# Mutating a minibinder against small, acid-soluble spore protein I

The binder covers a mostly helical surface of small, acid-soluble spore protein I from Bacilli, where a hydrophobic patch lies between the N-terminal loop and a run of acidic side chains.

Target sequence: MNFQIRQAITSNVQGDSAAEFRDTVEDAIERGDEHLLPGLGVFLEKWWNTSSPDEQQQFTEKLSKAFQN

Starting binder, 79 residues: NVPETRLYIDVVIFILADLARKYRVAARRLRETSDGGEARRLRRRLRTLKRNYEENARILRLLKEELAREIAEERRRNQ

A model of the two together, with the target as the first chain:
Amino acid sequence: MNFQIRQAITSNVQGDSAAEFRDTVEDAIERGDEHLLPGLGVFLEKWWNTSSPDEQQQFTEKLSKAFQN
Amino acid sequence: NVPETRLYIDVVIFILADLARKYRVAARRLRETSDGGEARRLRRRLRTLKRNYEENARILRLLKEELAREIAEERRRNQ
């Protein structure tokens, strides 16, 4: 089977509002199910590729801090 | 191969969970609305969500069958 992860996620979220994306992300995190992590990864990739260098820098700084301790 | 097929299964599970949640939200809103225009839009959305859920459920079944074949192939090579 020729399954395409990026296209499958894109089709599922086509036209979703910011509020719907928040609901999707929060639900996936609250479930705590590792099977849902790859889908969140596609969201991160899309965000990264459409963000400015400043936004990317701020995000990586937050990640670095979040994984301290 | 087995690791890739497991990954694809995970992505489809993510999509199914999201569709089920969206369906529950739209269904609740349809029960609560008294606006005929909104009700018609919600019924269309529920039909679309159900169709998309059924399509992805079919994909999940196909991927699980593929995974089973790949596992059997690995066991045959290891004998």

The binder's first helix makes most of the contacts, and its second adds a few. All structures and outcomes here are computed, so experiments might tell a different story. Residues belong to the binder unless marked as the target's.

## Val11Met, Phe14Arg and Asp18Leu

Is predicted binding preserved with these mutations? No, it is greatly reduced from the starting design.

In the first helix, Val11 touches target Phe3, Ile5 and Ile9, Phe14 nestles among target Ile9, Leu36, Leu40 and Phe43, and Asp18 hydrogen-bonds to target Asn12 and Thr24. The mutant cannot be placed reliably. Burying a charged arginine is a plausible cause, though any of the three could contribute.

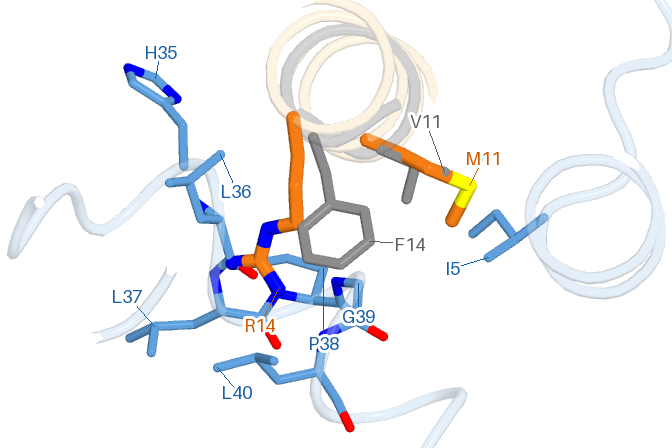
Phe14Arg and Val11Met are overlaid on the earlier pose near target Ile5, Leu36 and Leu40, with old side chains gray, new ones orange and target residues blue. These views use one predicted model apiece and draw its polar contacts as dashes; the description keeps to bonds found in a majority of the models.

## Asp10Leu and Phe14Met

Which direction does predicted binding move with this pair? Sharply downward.

Asp10 hydrogen-bonds to target His35, which a leucine side chain cannot do. Methionine is hydrophobic but lacks the broad ring of Phe14. Either loss could matter, but there is no dependable pose to inspect.

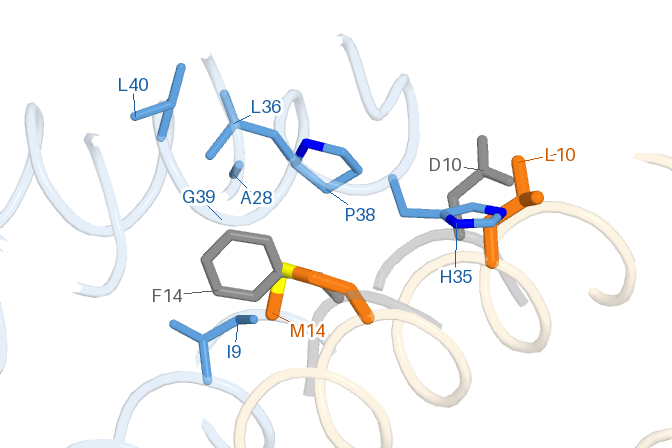
Phe14Met and Asp10Leu appear with target Ile9, His35, Leu36 and Pro38.

## Ala17Val and Val25Lys

Relative to the starting design, is this one predicted to bind more tightly or more loosely? More tightly, and both mutations are carried forward.

Ala17 only grazes target Arg31, whereas the larger valine rests against target Arg31 and Leu36. Farther along the first helix, Val25 has no lasting partner, but lysine forms a salt bridge with target Asp23. Fuller packing, charge pairing or both may explain the gain.

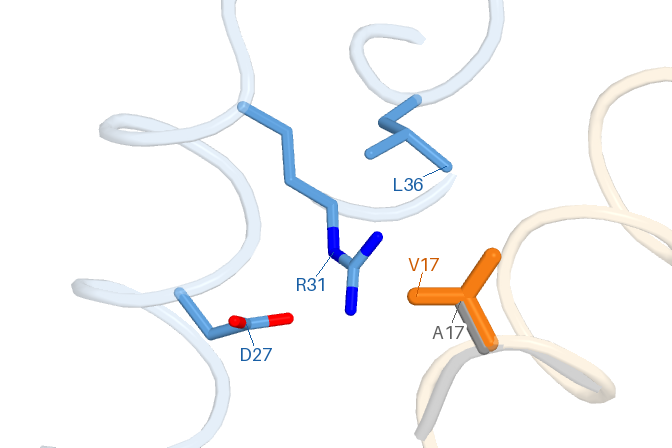
Ala17Val appears with target Asp27, Arg31 and Leu36.

## Arg21Val and Ile59Val

What is the expected effect of these mutations? They are expected to diminish binding greatly.

Arg21 lies along target Asp23 and Asp27 and hydrogen-bonds to target Thr24. Short, uncharged valine reaches only target Asp27. In the second helix, Ile59 leans on target Phe3, which Val59 merely brushes. Both shortenings remove contact, so the cost may be shared.

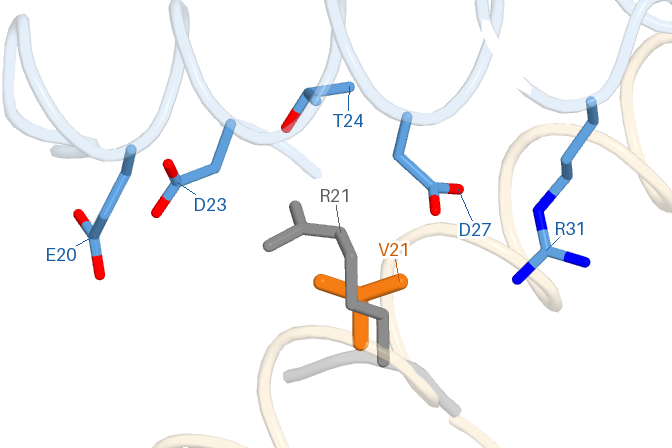
Arg21Val appears with target Asp23, Thr24 and Asp27.

## Asp18Thr and Arg21Lys

Does modelled binding hold up in this design? No, it falls far below the best design so far.

Threonine loses the hydrogen bonds of Asp18 to target Asn12 and Thr24. Lys21 gains a salt bridge with target Asp27 but gives up arginine's hydrogen bond to target Thr24. The new charge pair apparently cannot replace that polar network.

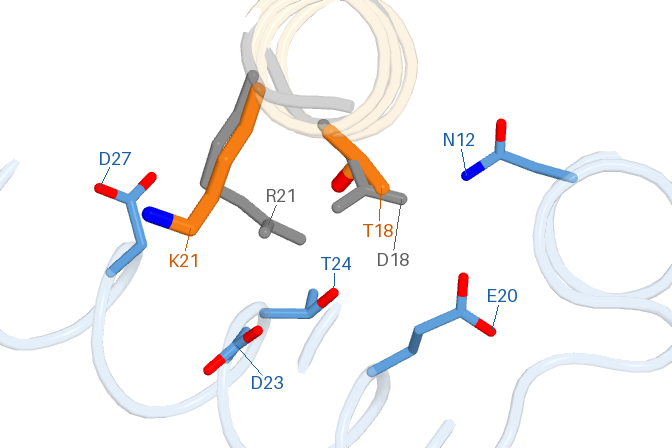
Arg21Lys and Asp18Thr appear with target Asn12, Thr24 and Asp27.

## Val11Trp and Phe14Ile

Which way does computed binding move with this pair? Steeply downward.

No trustworthy pose emerges. Tryptophan may be too bulky for valine's place beside target Phe3, Ile5 and Ile9, while isoleucine may underfill the Phe14 site. Hydrophobic character alone seems insufficient.

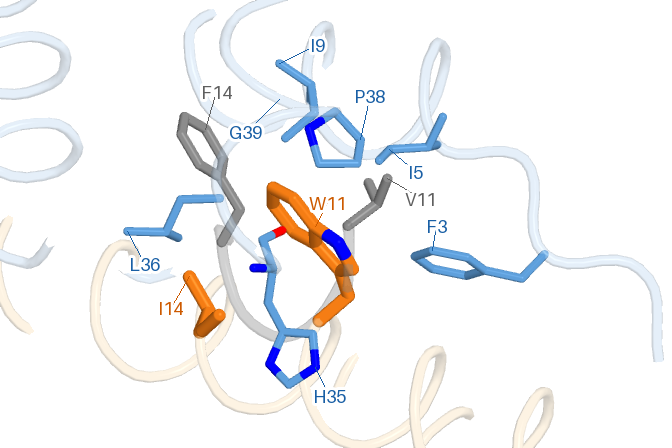
Val11Trp and Phe14Ile appear with target Phe3, Ile5, Ile9 and Leu36.

## Tyr8His and Glu70Asp

Is this a tighter or looser binder than the best design so far? Tighter, by prediction, and both mutations are kept.

In the first helix, His8 touches target Phe3 and Ile5 with a smaller ring than tyrosine, which has the same partners. Position 70, in the second helix, makes no stable target contact before or after. The contacts do not explain the gain.

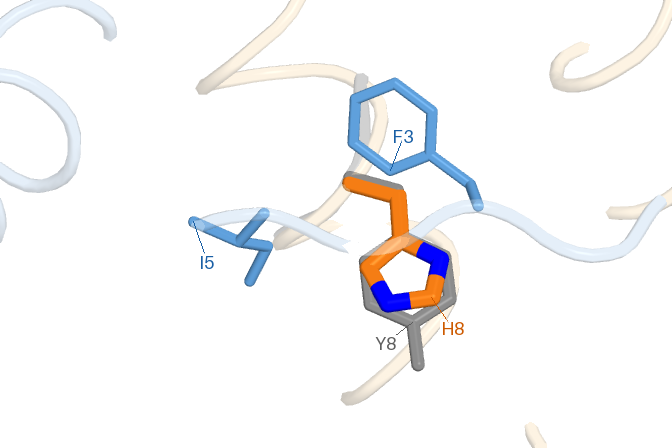
Tyr8His appears with target Phe3 and Ile5.

## Arg21Lys and Lys22Thr

What effect should these mutations have on binding? A large loss is expected.

Lys21 forms a salt bridge with target Asp23 but again lacks the hydrogen bond to target Thr24. Neutral Thr22 forfeits the salt bridge to target Asp16, and His8, Val12 and Asp18 lose some packing. The original basic pair may help seat the whole helix.

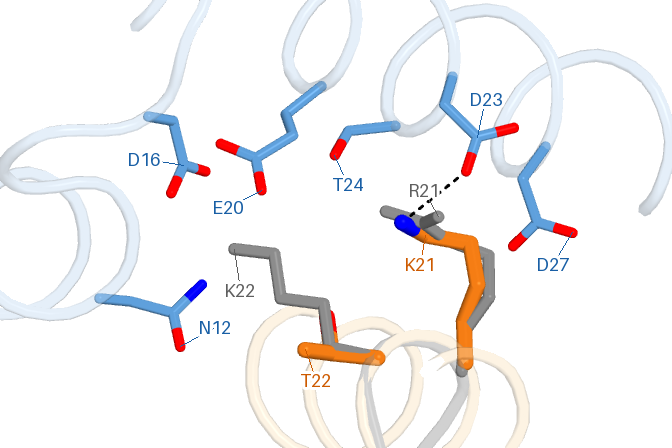
Arg21Lys and Lys22Thr appear with target Asp16, Asp23 and Thr24.

## Ile13Val, Ile15Met and Lys25Arg

Is predicted binding preserved with this trio? No, it is much reduced.

Val13 still touches target His35, and Arg25 retains the salt bridge to target Asp23. Met15 keeps target Ala8 and Asn12 as neighbors but loses target Ile9, while His8, Val12 and Asp18 shed contacts. Branched isoleucine may fit position 15 better, although that mutation is not tested alone.

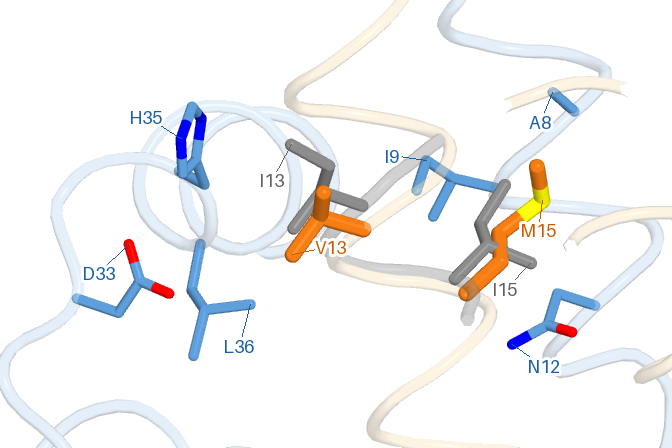
Ile15Met and Ile13Val appear with target Ala8, Ile9, Asn12 and His35.

## Phe14Tyr, Asp18Tyr and Arg21His

In which direction do these mutations take modelled binding? Far downward.

All three original residues contact target Thr24, and the mutant has no reliable placement. Tyr14 would bring a hydroxyl into largely nonpolar surroundings, Tyr18 would add bulk at a hydrogen-bonding site, and His21 lacks arginine's reach. Any of these could be responsible.

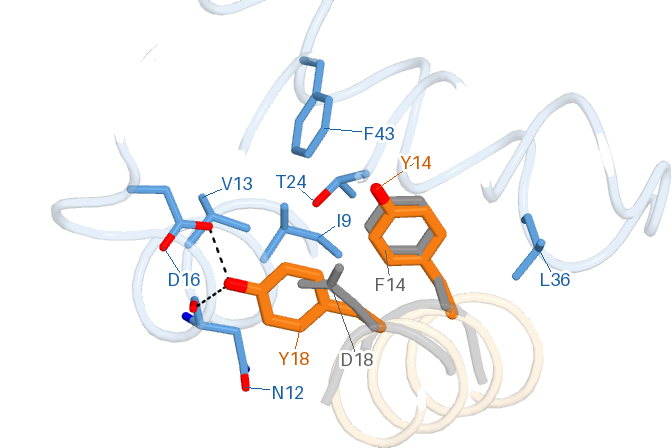
Phe14Tyr and Asp18Tyr appear with target Asn12, Thr24 and Phe43.

## Phe14Pro and Leu19Val

Against the best design so far, is predicted binding tighter or looser? Much looser.

Pro14 reaches only target His35 and Leu36, abandoning most of the ring's hydrophobic partners. Proline also lacks the backbone NH that a helix uses for hydrogen bonding. Position 19 just skims target Asn12 with either side chain, so position 14 is the likelier cause.

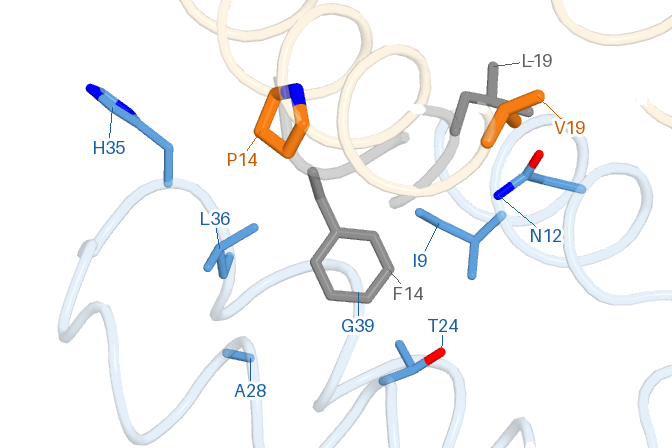
Phe14Pro and Leu19Val appear with target Ile9, Asn12, His35 and Leu36.

## Glu4Arg, Arg6Glu and Arg45Lys

In short, what is the expected effect of this trio? It is expected to enhance binding, and all three are carried forward.

Lys45, in the second helix, forms a salt bridge with target Glu20. Arg45 makes that bridge in the starting design but does not hold it steadily in this design's parent. Restoring it may help, as may the charge reversals early in the first helix, although neither position there has a lasting target contact.

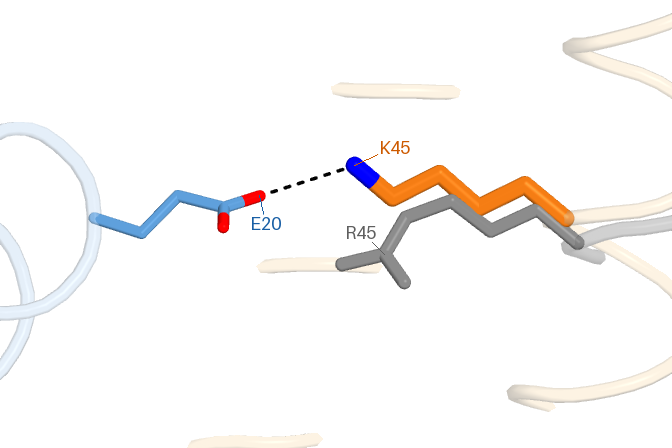
Arg45Lys appears with target Glu20.

## Val12Tyr and Ile13Tyr

Is computed binding maintained with two tyrosines? No, it is reduced.

Tyr12 keeps contact with target Phe3 and adds target Ala8. Where Ile13 scarcely meets target Leu36, Tyr13 lies against target His35 and Leu36 and hydrogen-bonds to target Asp33. However, Ile59 and Leu63 lose target Met1, suggesting that the added bulk disturbs packing elsewhere.

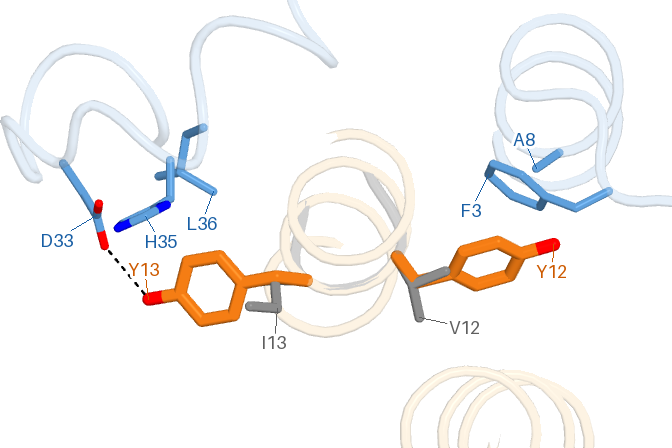
Ile13Tyr and Val12Tyr appear with target Phe3, Ala8, Asp33 and His35.

## Arg4Glu and His8Tyr

Which way does predicted binding move when these residues revert? Downward.

Position 8 touches target Phe3 and Ile5 either way, and position 4 still has no steady partner, so the contacts offer no explanation. At least one of Arg4 and His8 appears useful.

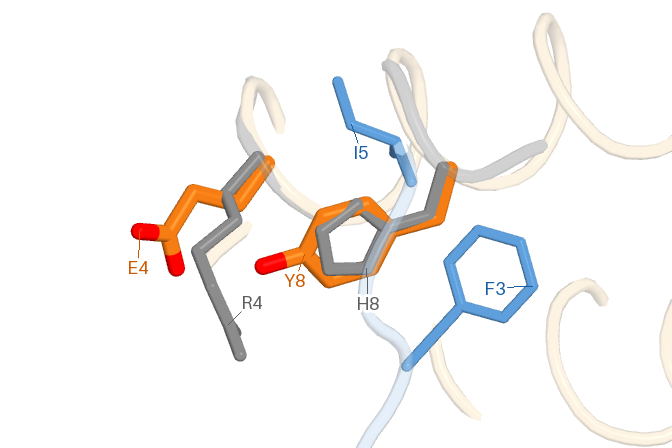
His8Tyr and Arg4Glu appear with target Phe3 and Ile5.

## His8Lys and Lys25Val

Is this design a tighter or looser binder? Neither; its predicted affinity roughly matches the best design so far, which stays unchanged.

Lys8 preserves the contacts with target Phe3 and Ile5, plausibly through its hydrocarbon stem. Val25 drops the salt bridge to target Asp23. That bridge may be worth little, unless Lys8 offsets its loss.

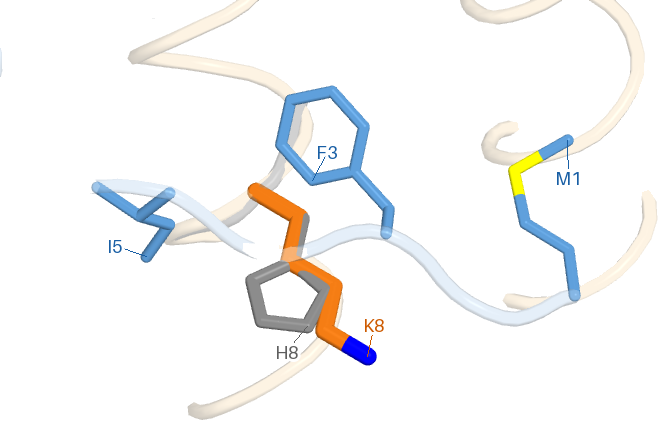
His8Lys appears with target Met1, Phe3 and Ile5.

## Leu19Met and Arg24Pro

What is this pair expected to do to binding? It is expected to diminish it.

Met19, like leucine, hardly reaches target Asn12. Pro24 removes a positive charge near target Arg31, which should ease repulsion, but proline may distort the first helix enough to outweigh that relief.

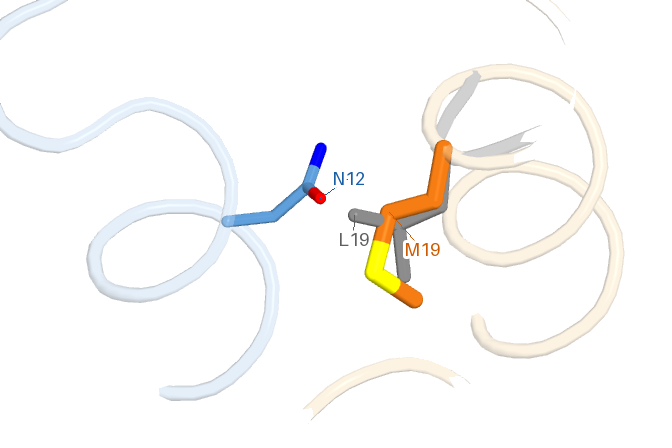
Leu19Met appears with target Asn12.

## Val11Leu and Val17Tyr

Is modelled binding preserved with these larger side chains? No, it drops sharply.

Leu11 trades target Phe3 for target Pro38. Tyr17 adds hydrogen bonds to target Asp27 and the backbone of target Ala28. Meanwhile, His8 and Val12 lose target Phe3, and Phe14 loses target Ile9. The extra volume may shift the helix on the hydrophobic patch.

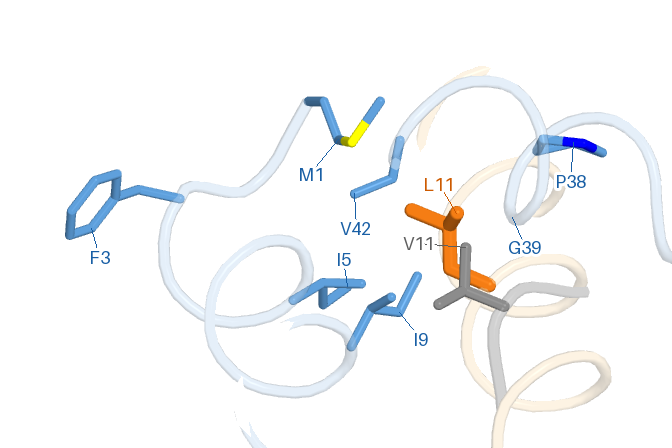
Val11Leu appears with target Phe3, Ile5, Ile9 and Pro38.

## His8Lys and Lys45Arg

Where does predicted binding move with this pair? Essentially nowhere, and neither mutation is kept.

Lys8 again touches target Phe3 and Ile5, and Arg45 maintains the salt bridge to target Glu20. Either basic residue seems able to serve at position 45.

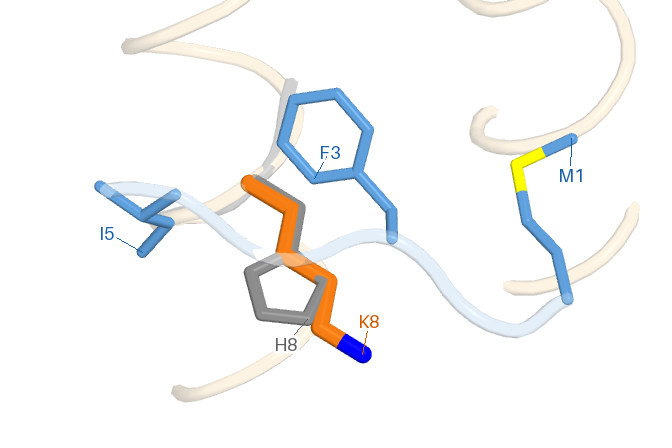
His8Lys is drawn with target Met1, Phe3 and Ile5.

## What this target wants from a binder

The best design overall carries Glu4Arg, Arg6Glu, Tyr8His, Ala17Val, Val25Lys, Arg45Lys and Glu70Asp. It is predicted to bind far better than the start, with a confidently modelled interface.

Final sequence: NVPRTELHIDVVIFILVDLARKYRKAARRLRETSDGGEARRLRRKLRTLKRNYEENARILRLLKEELARDIAEERRRNQ

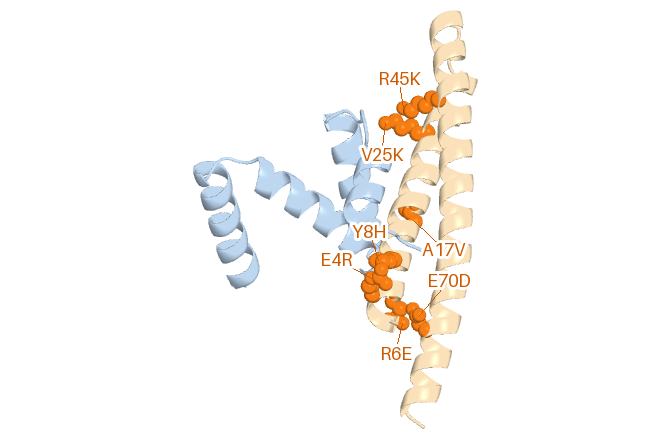
The whole final complex shows the target in pale blue, the binder in pale orange and the mutated side chains as orange spheres.

The predictions favor a closely fitted hydrophobic face on the first helix: phenylalanine at 14, compact valines at 11 and 17, and isoleucine at 15. Beside it, they favor hydrogen bonds from Asp10 to target His35, from Asp18 to target Asn12 and Thr24, and from Arg21 to target Thr24. Basic residues at 22 and 45 complement target Asp16 and Glu20, while the charge at 25 seems more dispensable. Histidine or lysine suits position 8, and hydrophobic Ile59, Leu62 and Leu63 cover the target's N-terminal loop.

The predictions disfavor designs that replace Phe14 or Arg21, put proline in the first helix, or add bulky side chains at 11, 12, 13 or 17, even when new contacts form. Because the mutations come in groups, each preference at a single position remains an inference.